# Reading a Polar Helical Surface: An Antibody Fv against Yae1

How does an antibody grip a surface that offers both charge and grease, but little of either in one place? The target is the N-terminal part of the essential protein Yae1 from Methanobrevibacter. Its site is mostly helical, with asparagines that want hydrogen-bonding partners, lysines and glutamates that want opposite charges, and small nonpolar patches that want to be covered. A binder has to satisfy all three needs at once. Everything here, structures and outcomes alike, is a computer prediction; no binding has been measured.

Target: MHKGDFIQEYIEEKEEIAMQKGKEEGKKEGREEGIKEGEMKGMKKGEKRGIEKGKEEGRKEGEIKGKIDLIKKQLNNEIISVNIAIKELITMNCETKTISQITGLSEKEIQTITN

Starting Fv, heavy then light chain: VH: DVQLQESGPSLVKPSQTLSLTCSVTGDVSKVNSWSWIRKFPGNRLEYMGFVNDEGVTGYNPSLKSRISITRDTSKNQYYLDLNSVTTEDTATYYCANSRLQYWGQGTLVTVSA VL: DIVLTQSPATLSVTPGNSVSLSCRASQSVDTELHWYQQKSHESPRLLIKYALLRVSGIPSRFSGSGSGTDFTLSINSVETEDFGMYFCQQGFQLPYTFGGGTKLEIK

The predicted pose of the binder on its target:
Amino acid sequence: MHKGDFIQEYIEEKEEIAMQKGKEEGKKEGREEGIKEGEMKGMKKGEKRGIEKGKEEGRKEGEIKGKIDLIKKQLNNEIISVNIAIKELITMNCETKTISQITGLSEKEIQTITN
Amino acid sequence: DVQLQESGPSLVKPSQTLSLTCSVTGDVSKVNSWSWIRKFPGNRLEYMGFVNDEGVTGYNPSLKSRISITRDTSKNQYYLDLNSVTTEDTATYYCANSRLQYWGQGTLVTVSA
Amino acid sequence: DIVLTQSPATLSVTPGNSVSLSCRASQSVDTELHWYQQKSHESPRLLIKYALLRVSGIPSRFSGSGSGTDFTLSINSVETEDFGMYFCQQGFQLPYTFGGGTKLEIK
Repeated sequence: MHKGDFIQEYIEEKEEIAMQKGKEEGKKEGREEGIKEGEMKGMKKGEKRGIEKGKEEGRKEGEIKGKIDLIKKQLNNEIISVNIAIKELITMNCETKTISQITGLSEKEIQTITN
Repeated sequence: DVQLQESGPSLVKPSQTLSLTCSVTGDVSKVNSWSWIRKFPGNRLEYMGFVNDEGVTGYNPSLKSRISITRDTSKNQYYLDLNSVTTEDTATYYCANSRLQYWGQGTLVTVSA
Repeated sequence: DIVLTQSPATLSVTPGNSVSLSCRASQSVDTELHWYQQKSHESPRLLIKYALLRVSGIPSRFSGSGSGTDFTLSINSVETEDFGMYFCQQGFQLPYTFGGGTKLEIK
């Protein structure tokens, strides 16, 4: 068994947990009705939307960081090639500067081998 | 730059363990993984395995039960042990960094009775 | 294991002429194909990394091309110091493997 299989299972577990949390908050958002408490309900609804949006952004940021850390580990253990690492980082919309730091290739070299 | 040099016996008897040392000097902070490669008579090159900066190893399956690559980072030395050698293990042995950019000069090891 | 087949096995050339050396992989290695020169009693010297990238200090007469399974090392206007063995190596998957080499010799 390659170490890459173990790391992939870890990432998949974290994604499942985050998804379940997102569903619970969505159900709470739809309860608003009645305008009698206008500003107070507006502030409370805005707070719930802010929390839900912040959680989703935090989940996506953590997911991206986790994938980058996995790629670095796989490169260090020679489980994946540099070409594969570059393709995955590009798919994740990582900046060329970040890809350069991870792979040790210059930005120009990365552009040359990826066209 | 990084310099690598192999050292060890040039003659080993069959059934013995071949033990070599790779000594690394220069800018060692840029290199985090070390490999052993051998070149047989007839110009065939074989990748043997690596050890990285966390002590993780990976070996060529053709050598799996016979090979051990270890390190002493305080001395910047990396070691190859190849057990139960035969005359077919006669080769020039090289150490190199990961991605095989920097190579040692190589050391010829002859396995002979 | 990924097999790398180099051709020709021997290439005789008069200095000043240009040559191309072929390396073919048994399966795709993307651009994880590297070229080395090895002269008698010396260690391999990396010339081209990732199929296309000339290593610093390597003369501009050396160039590489290809991706996937078919790769070429080109030497424009061969010089006398270029004679020796040339190997390709794949870094795409373990165990890394080398081609059988092309001997470049004076005609």

Binder residues carry the prefix H: or L: and are numbered sequentially along each chain; target residues are called "target". The starting design is the first reference, and each mutant is built on the reference of the moment. In the starting model, H:Glu54 and L:Asp30 form salt bridges with target Lys73 and Lys87, L:Lys49 forms one with target Glu109, and H:Phe50 lies against target Asn77 and Glu78.

## The heavy-chain loops and the light-chain loops beside them

Q: The first mutant combines H:p.Asn32His in CDR-H1 with L:p.Tyr50Phe and L:p.Leu53Thr in CDR-L2. How does it compare with the reference?

A: It is predicted to bind much worse. In the reference, H:Asn32 hydrogen-bonds to target Asn76, L:Tyr50 covers target Val82 and Leu105, and L:Leu53 rests on target Glu109, Thr112 and Ile113. The mutant gives no reliable pose, so its new contacts cannot be read. Threonine is smaller and more polar than leucine, which may weaken the nonpolar contact, but the three substitutions cannot be separated. The reference stays.

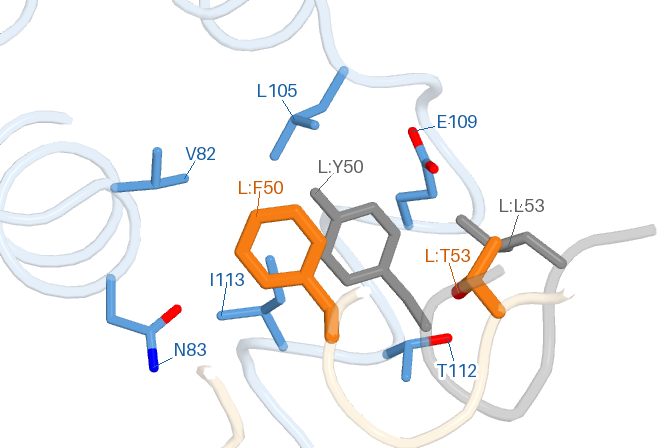
Close-up of L:p.Tyr50Phe and L:p.Leu53Thr, with old side chains gray, new ones orange, and target Val82, Asn83, Leu105, Glu109, Thr112 and Ile113 blue. Only one of the repeated predictions is pictured each time, with dashes for its possible hydrogen bonds; the description keeps to bonds found in a majority of the models.

Q: What if the reference instead takes H:p.Asp53Leu in CDR-H2, L:p.Thr31Asn in CDR-L1 and L:p.Tyr96Ile in CDR-L3?

A: This mutant, too, is predicted to bind much worse. H:Asp53 hydrogen-bonds to target Asn76, L:Thr31 bonds to target Asn83 through both backbone and side chain, and L:Tyr96 bonds to and leans against target Glu78. No dependable pose replaces them. Leucine and isoleucine have no side-chain group that can hydrogen-bond, a possible part of the loss, though the blame stays shared. The reference is unchanged.

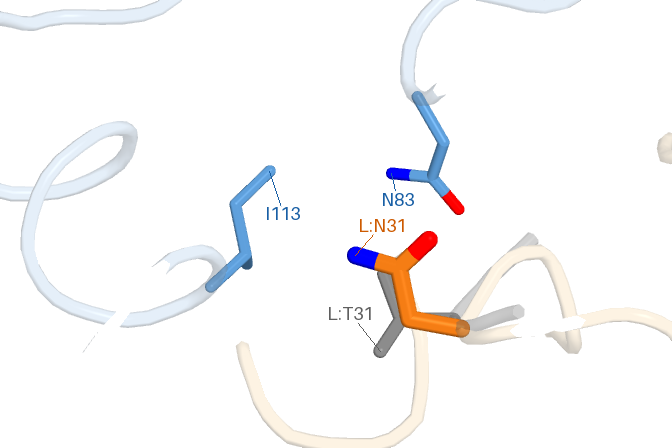
Close-up of L:p.Thr31Asn laid onto the earlier design's pose, with target Asn83 and Ile113.

Q: Next come H:p.Asn52Asp in CDR-H2 and the neighbors L:p.Gly91Phe and L:p.Phe92Ile in CDR-L3. Better or worse?

A: Much worse, by prediction. The side chain of H:Asn52 hydrogen-bonds to the backbone of target Asn76 and to target Asn77; L:Gly91 only grazes target Ser81, and L:Phe92 sits against target Ile84. The model finds no trustworthy placement for the mutant. Phenylalanine is far bulkier than glycine and may crowd the loop, but no single substitution can be held responsible. The reference stands.

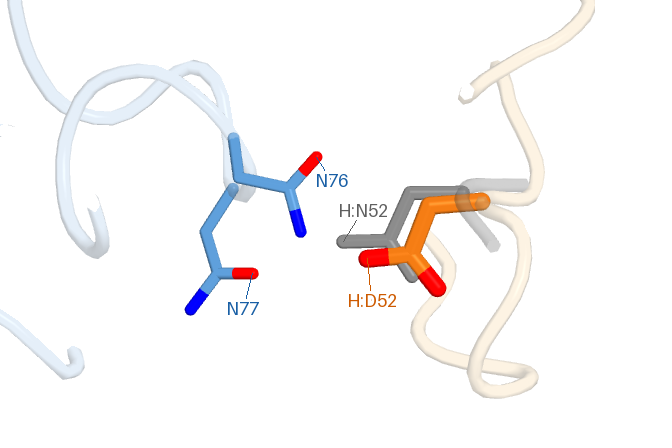
Close-up of H:p.Asn52Asp laid onto the earlier design's pose, with target Asn76 and Asn77.

## The light-chain binding loops

Q: Does a change of shape without a change of size matter in CDR-L2, as in L:p.Leu52Ile?

A: The mutant is predicted to bind about as well as the reference. Leucine and isoleucine both rest on target Thr112. The two are isomers of equal size and similar greasiness, which probably explains why so little changes. The substitution is not carried forward.

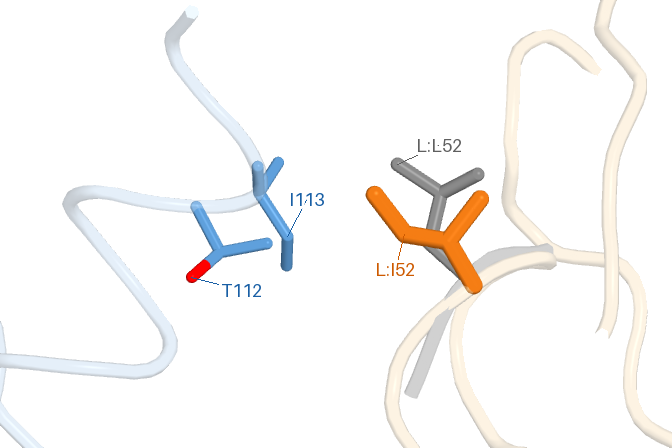
Close-up of L:p.Leu52Ile with target Thr112 and Ile113.

Q: What follows when an aromatic side chain in CDR-L3 becomes a charged one, L:p.Phe92Arg?

A: The mutant is predicted to bind better, and it becomes the reference. L:Arg92 still lies against target Ile84, as the phenylalanine did, while L:Glu32 gains a hydrogen bond to target Ser81. Arginine has a long, partly nonpolar chain with a charged end, so it can plausibly cover isoleucine and still suit polar surroundings.

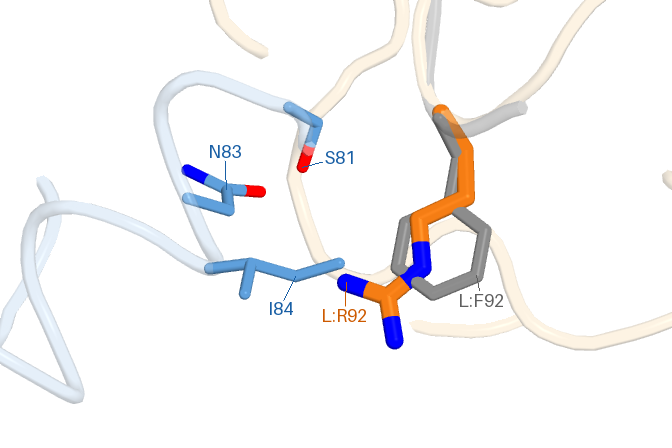
Close-up of L:p.Phe92Arg with target Ser81, Asn83 and Ile84.

Q: The new reference, with L:Arg92, now receives H:p.Ser98Thr in CDR-H3 together with L:p.Thr31Ile and L:p.Glu32Asp in CDR-L1. What does the trio do?

A: It is predicted to bind better again, and all three substitutions are carried forward. H:Thr98 settles against target Glu78, which the serine scarcely met. L:Ile31 gives up the hydrogen bonds to target Asn83 but touches that residue and target Ile113. L:Asp32 keeps the bond to target Ser81 and one to target Asn83, while losing contact with target Val82. Elsewhere, H:Arg99 now covers target Val82 and L:Asp30 bonds to target Asn83, whereas L:Tyr50 leaves target Ile113 and L:Leu52 leaves target Thr112. The extra nonpolar surface of threonine and isoleucine may help, but the gain belongs to the group.

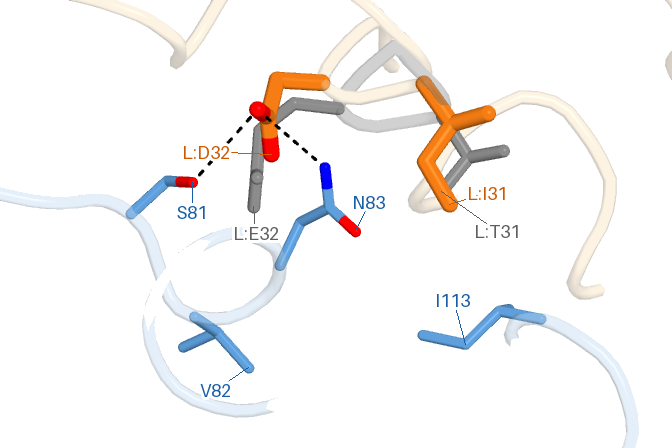
Close-up of L:p.Glu32Asp and L:p.Thr31Ile with target Ser81, Val82, Asn83 and Ile113.

## The heavy-chain first and second loops

Q: Now H:p.Asn32Lys in CDR-H1, H:p.Asp53Leu in CDR-H2 and L:p.Lys49Arg in the light-chain framework are made together. Does the reference yield?

A: No; the mutant is predicted to bind worse. Both H:Asn32 and H:Asp53 hydrogen-bond to target Asn76, and neither replacement holds a lasting contact with the target. H:Asn52 also loses its touch on target Asn76. L:Arg49, by contrast, preserves the salt bridge to target Glu109, as expected of another positive side chain. Leucine's inability to hydrogen-bond may contribute, but the result is a joint one.

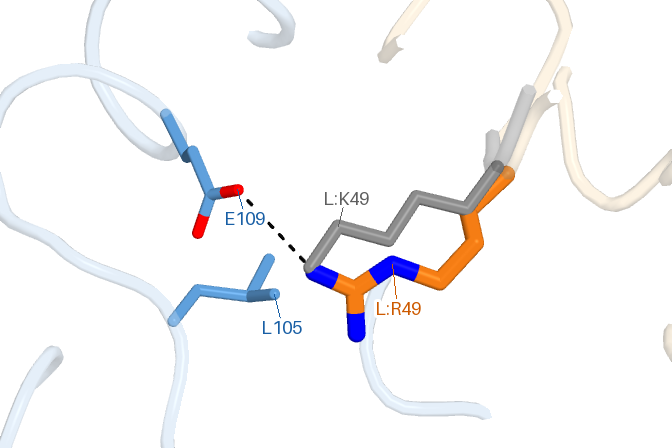
Close-up of L:p.Lys49Arg with target Leu105 and Glu109.

Q: And if H:Asp53 loses only its charge, through H:p.Asp53Asn?

A: Predicted binding is about the same, and the reference is kept. Asparagine makes the same hydrogen bond to target Asn76 that aspartate did. This suggests that a polar side chain matters more here than a negative charge.

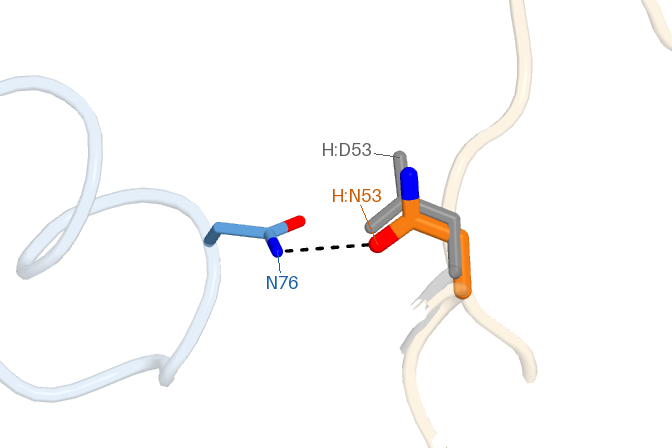
Close-up of H:p.Asp53Asn with target Asn76.

Q: How does the reference respond to H:p.Ser33Asp in CDR-H1, H:p.Phe50Arg in CDR-H2 and L:p.Ile31Ser in CDR-L1?

A: The mutant is predicted to bind much worse. In the reference, H:Ser33 lightly meets target Glu78, H:Phe50 covers target Asn77 and Glu78, and L:Ile31 touches target Asn83 and Ile113. None of these can be traced in the mutant, which lacks a credible pose. Aspartate brings a negative charge toward target Glu78, so repulsion is one plausible cause among three substitutions. The reference remains.

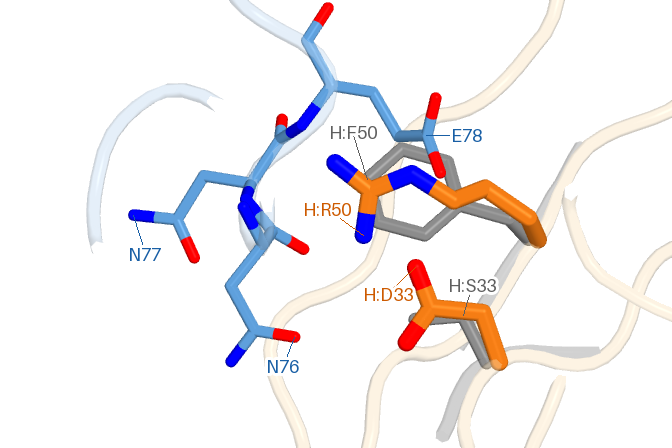
Close-up of H:p.Phe50Arg and H:p.Ser33Asp laid onto the earlier design's pose, with target Asn76, Asn77 and Glu78.

Q: Is the CDR-H1 asparagine needed at all? Consider H:p.Asn32Pro alone.

A: The mutant is predicted to bind about equally well, so the reference does not change. H:Asn32 hydrogen-bonds to target Asn76, while the proline makes no stable contact with the target. The bond therefore seems to add little by itself, perhaps because H:Asp53 also bonds to target Asn76 in the reference.

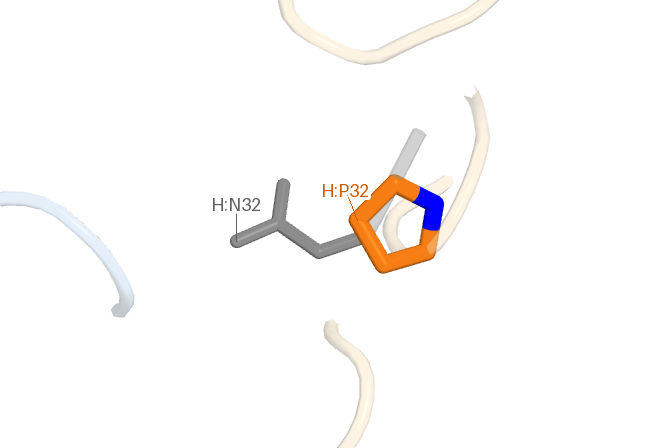
Close-up of H:p.Asn32Pro, with the old binder laid onto the new pose and no target residue close enough to be drawn.

Q: What of three substitutions in the heavy chain, H:p.Lys30Gly in CDR-H1 with H:p.Thr98Ser and H:p.Gln101Glu in CDR-H3?

A: There is no real difference in predicted binding, and the reference holds. H:Ser98 only brushes target Glu78, where H:Thr98 lay firmly against it. Positions 30 and 101 have no lasting target contact before or after. Threonine's extra methyl group may be worth little here, although small opposing effects within the trio could cancel.

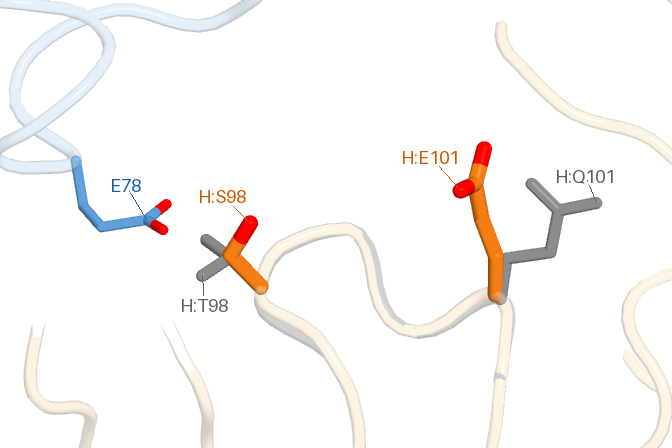
Close-up of H:p.Thr98Ser and H:p.Gln101Glu, with the old binder laid onto the new pose and target Glu78 shown.

## The heavy-chain third loop and light-chain first loop

Q: The reference is given H:p.Asp53Thr in CDR-H2, H:p.Arg99Glu in CDR-H3 and L:p.Ile31Phe in CDR-L1. What is the result?

A: This mutant is predicted to bind much worse. It gives up a hydrogen bond from H:Asp53 to target Asn76, the cover H:Arg99 gives target Val82, and the contact of L:Ile31 with target Asn83 and Ile113; no convincing pose shows what takes their place. Reversing the charge at H:99 may be harmful, but this mutant cannot isolate it. The reference is retained.

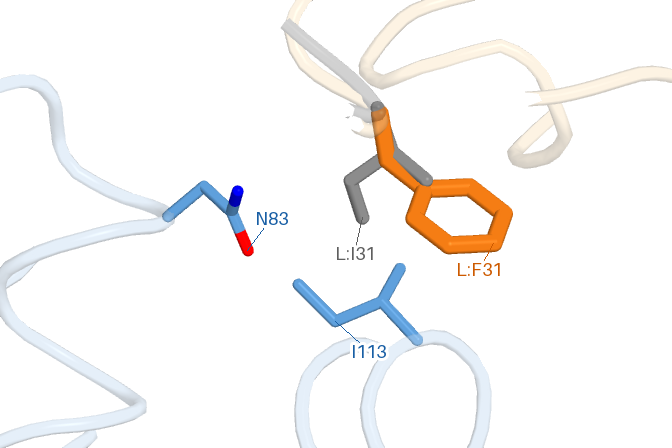
Close-up of L:p.Ile31Phe laid onto the earlier design's pose, with target Asn83 and Ile113.

Q: Suppose the positive charge at that CDR-H3 position is kept, with H:p.Arg99Lys as the only substitution?

A: Predicted binding stays about the same. H:Arg99 lies against target Val82; the lysine makes only slight contact with target Val82 and Thr103. Both side chains are long and positively charged, a likely reason for the tolerance. The reference keeps its arginine.

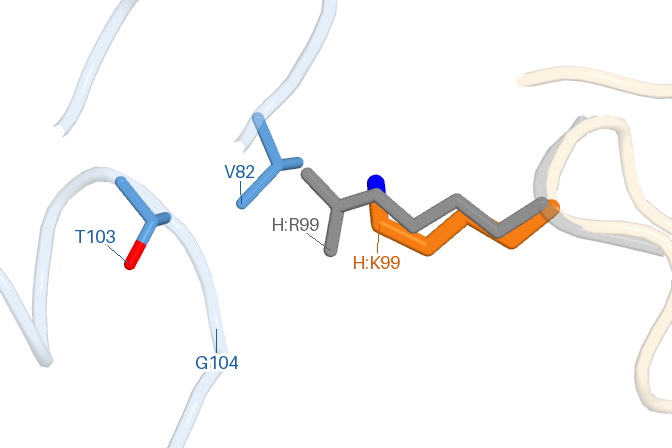
Close-up of H:p.Arg99Lys with target Val82, Thr103 and Gly104.

Q: Since H:Arg99 meets a valine, would a greasy side chain serve, as in H:p.Arg99Ile?

A: The mutant is predicted to bind much worse, and this time one substitution is responsible. The arginine's contact with target Val82 is not replaced by any pose the model can support. Isoleucine is shorter and uncharged, which may be why it fails, although the listed contact with valine would not have foretold it. The reference stays as it is.

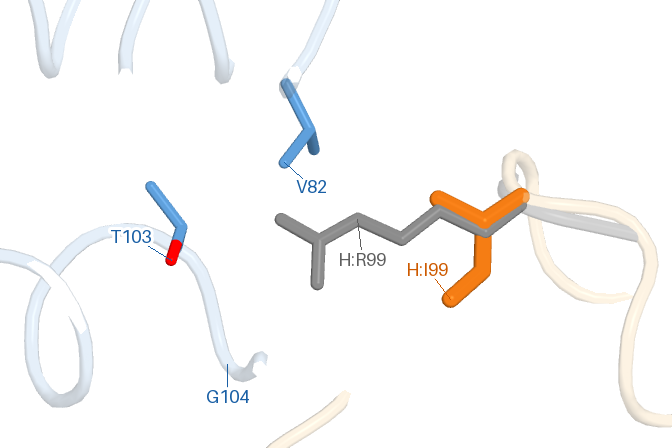
Close-up of H:p.Arg99Ile laid onto the earlier design's pose, with target Val82, Thr103 and Gly104.

Q: In CDR-L1, what happens if the side chain is all but removed, with L:p.Ile31Gly?

A: The mutant is predicted to bind about as well, and the reference is kept. The isoleucine's contacts with target Asn83 and Ile113 give way to a hydrogen bond from the glycine's backbone to target Asn83. L:Asp32 now touches target Ser81 and bonds to the backbone of target Asn83, and L:Leu52 returns to target Thr112. Against this, H:Arg99 leaves target Val82, H:Asn52 stops touching target Asn76, and L:Asp30 loses its bond to target Asn83. Gains and losses appear to balance.

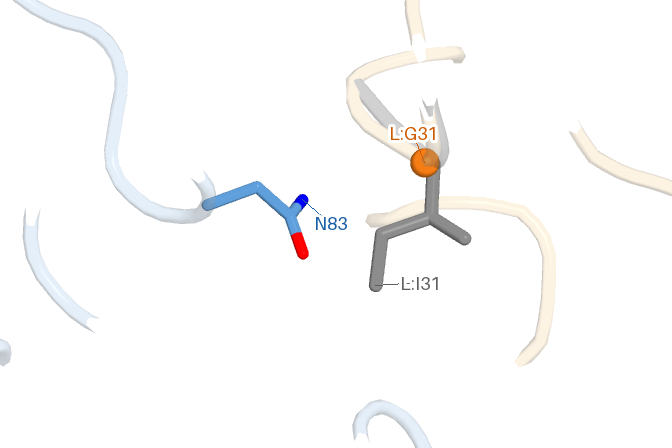
Close-up of L:p.Ile31Gly, with the old binder laid onto the new pose and target Asn83 shown.

Q: How does the reference fare with H:p.Ser33Met in CDR-H1, H:p.Glu54Gln in CDR-H2 and L:p.Asp32Ser in CDR-L1?

A: Predicted binding is much worse. H:Glu54 forms a salt bridge with target Lys73, L:Asp32 hydrogen-bonds to target Ser81 and Asn83, and H:Ser33 lightly meets target Glu78. The mutant has no pose firm enough to compare. Glutamine is neutral and cannot form the salt bridge, a reasonable suspect, but the other two substitutions are not cleared. The reference is untouched.

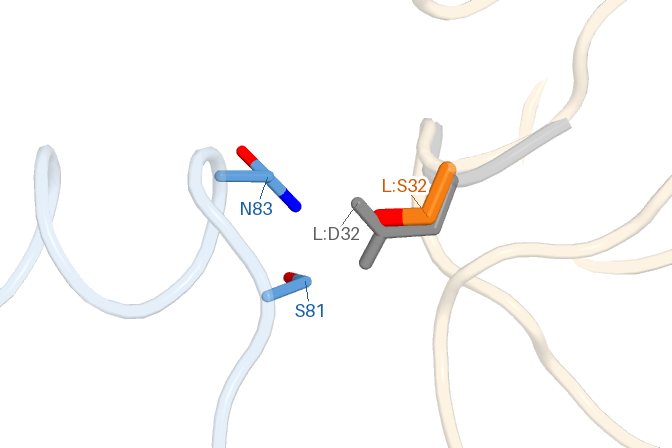
Close-up of L:p.Asp32Ser laid onto the earlier design's pose, with target Ser81 and Asn83.

Q: Finally for CDR-H3, can a large aromatic side chain stand in for the arginine, as in H:p.Arg99Tyr?

A: It is predicted to bind much worse, so the reference keeps H:Arg99. The tyrosine still covers target Val82, and the only listed loss is L:Leu94's contact with target Glu78. Those contacts do not account for so large a drop. The missing positive charge is a possible reason, in line with the tolerated lysine.

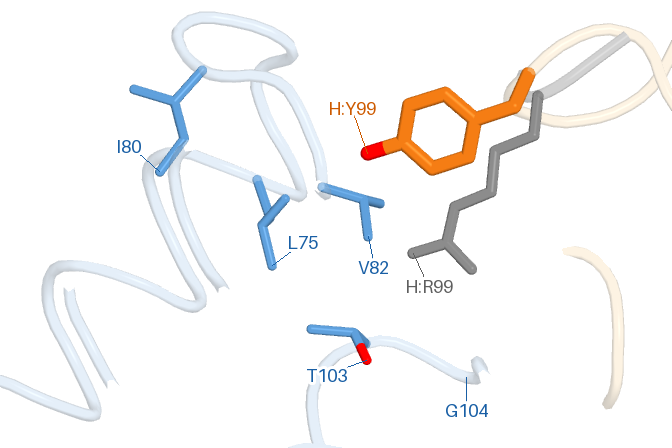
Close-up of H:p.Arg99Tyr with target Leu75, Ile80, Val82, Thr103 and Gly104.

## The whole interface

The best design overall is the last reference, the start plus L:p.Phe92Arg, H:p.Ser98Thr, L:p.Thr31Ile and L:p.Glu32Asp. It is predicted to bind much better than the starting Fv.

Final Fv, heavy then light chain: VH: DVQLQESGPSLVKPSQTLSLTCSVTGDVSKVNSWSWIRKFPGNRLEYMGFVNDEGVTGYNPSLKSRISITRDTSKNQYYLDLNSVTTEDTATYYCANTRLQYWGQGTLVTVSA VL: DIVLTQSPATLSVTPGNSVSLSCRASQSVDIDLHWYQQKSHESPRLLIKYALLRVSGIPSRFSGSGSGTDFTLSINSVETEDFGMYFCQQGRQLPYTFGGGTKLEIK

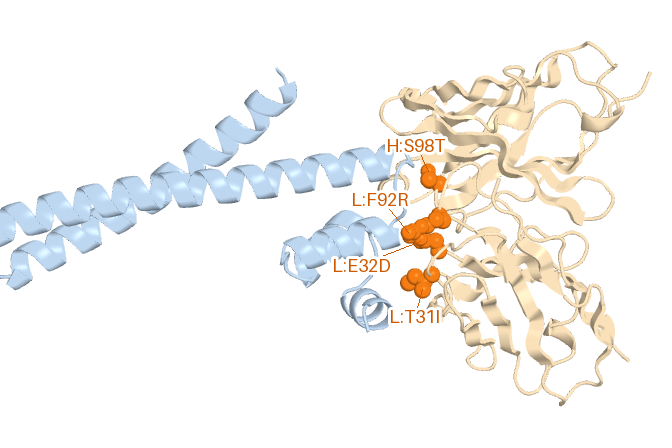
The whole final complex, with the target pale blue, the binder pale orange, and the side chains that differ from the start shown as orange spheres.

What does this target want from a binder? The clearest answers come from single substitutions. At H:99, near target Val82, the predictions favor a long, positively charged side chain: arginine or lysine, not isoleucine or tyrosine. At L:92, against target Ile84, they favor arginine over phenylalanine. At H:53, facing target Asn76, aspartate and asparagine serve equally; leucine and threonine appear only in mutants that fare worse, so avoiding them is a cautious choice.

Some positions look forgiving. H:32 accepts proline, L:52 accepts isoleucine, and L:31 accepts isoleucine or glycine, though serine and phenylalanine there occur only in failed combinations.

Other advice rests on modelled contacts more than on isolated tests. It is sensible to keep the acidic H:Glu54 and L:Asp30 opposite target Lys73 and Lys87, a basic residue at L:49 opposite target Glu109, and L:Asp32 near target Ser81 and Asn83. The same goes for H:Asn52 beside target Asn76 and Asn77, for H:Phe50, L:Tyr50 and L:Leu53 as nonpolar cover, and for L:Tyr96 at target Glu78. Several of these were changed only in groups that did much worse, so their separate worth is unknown. Above all, the predictions favor matching each patch of this mixed surface with its own chemistry, and they warn against judging a position by its visible contact alone.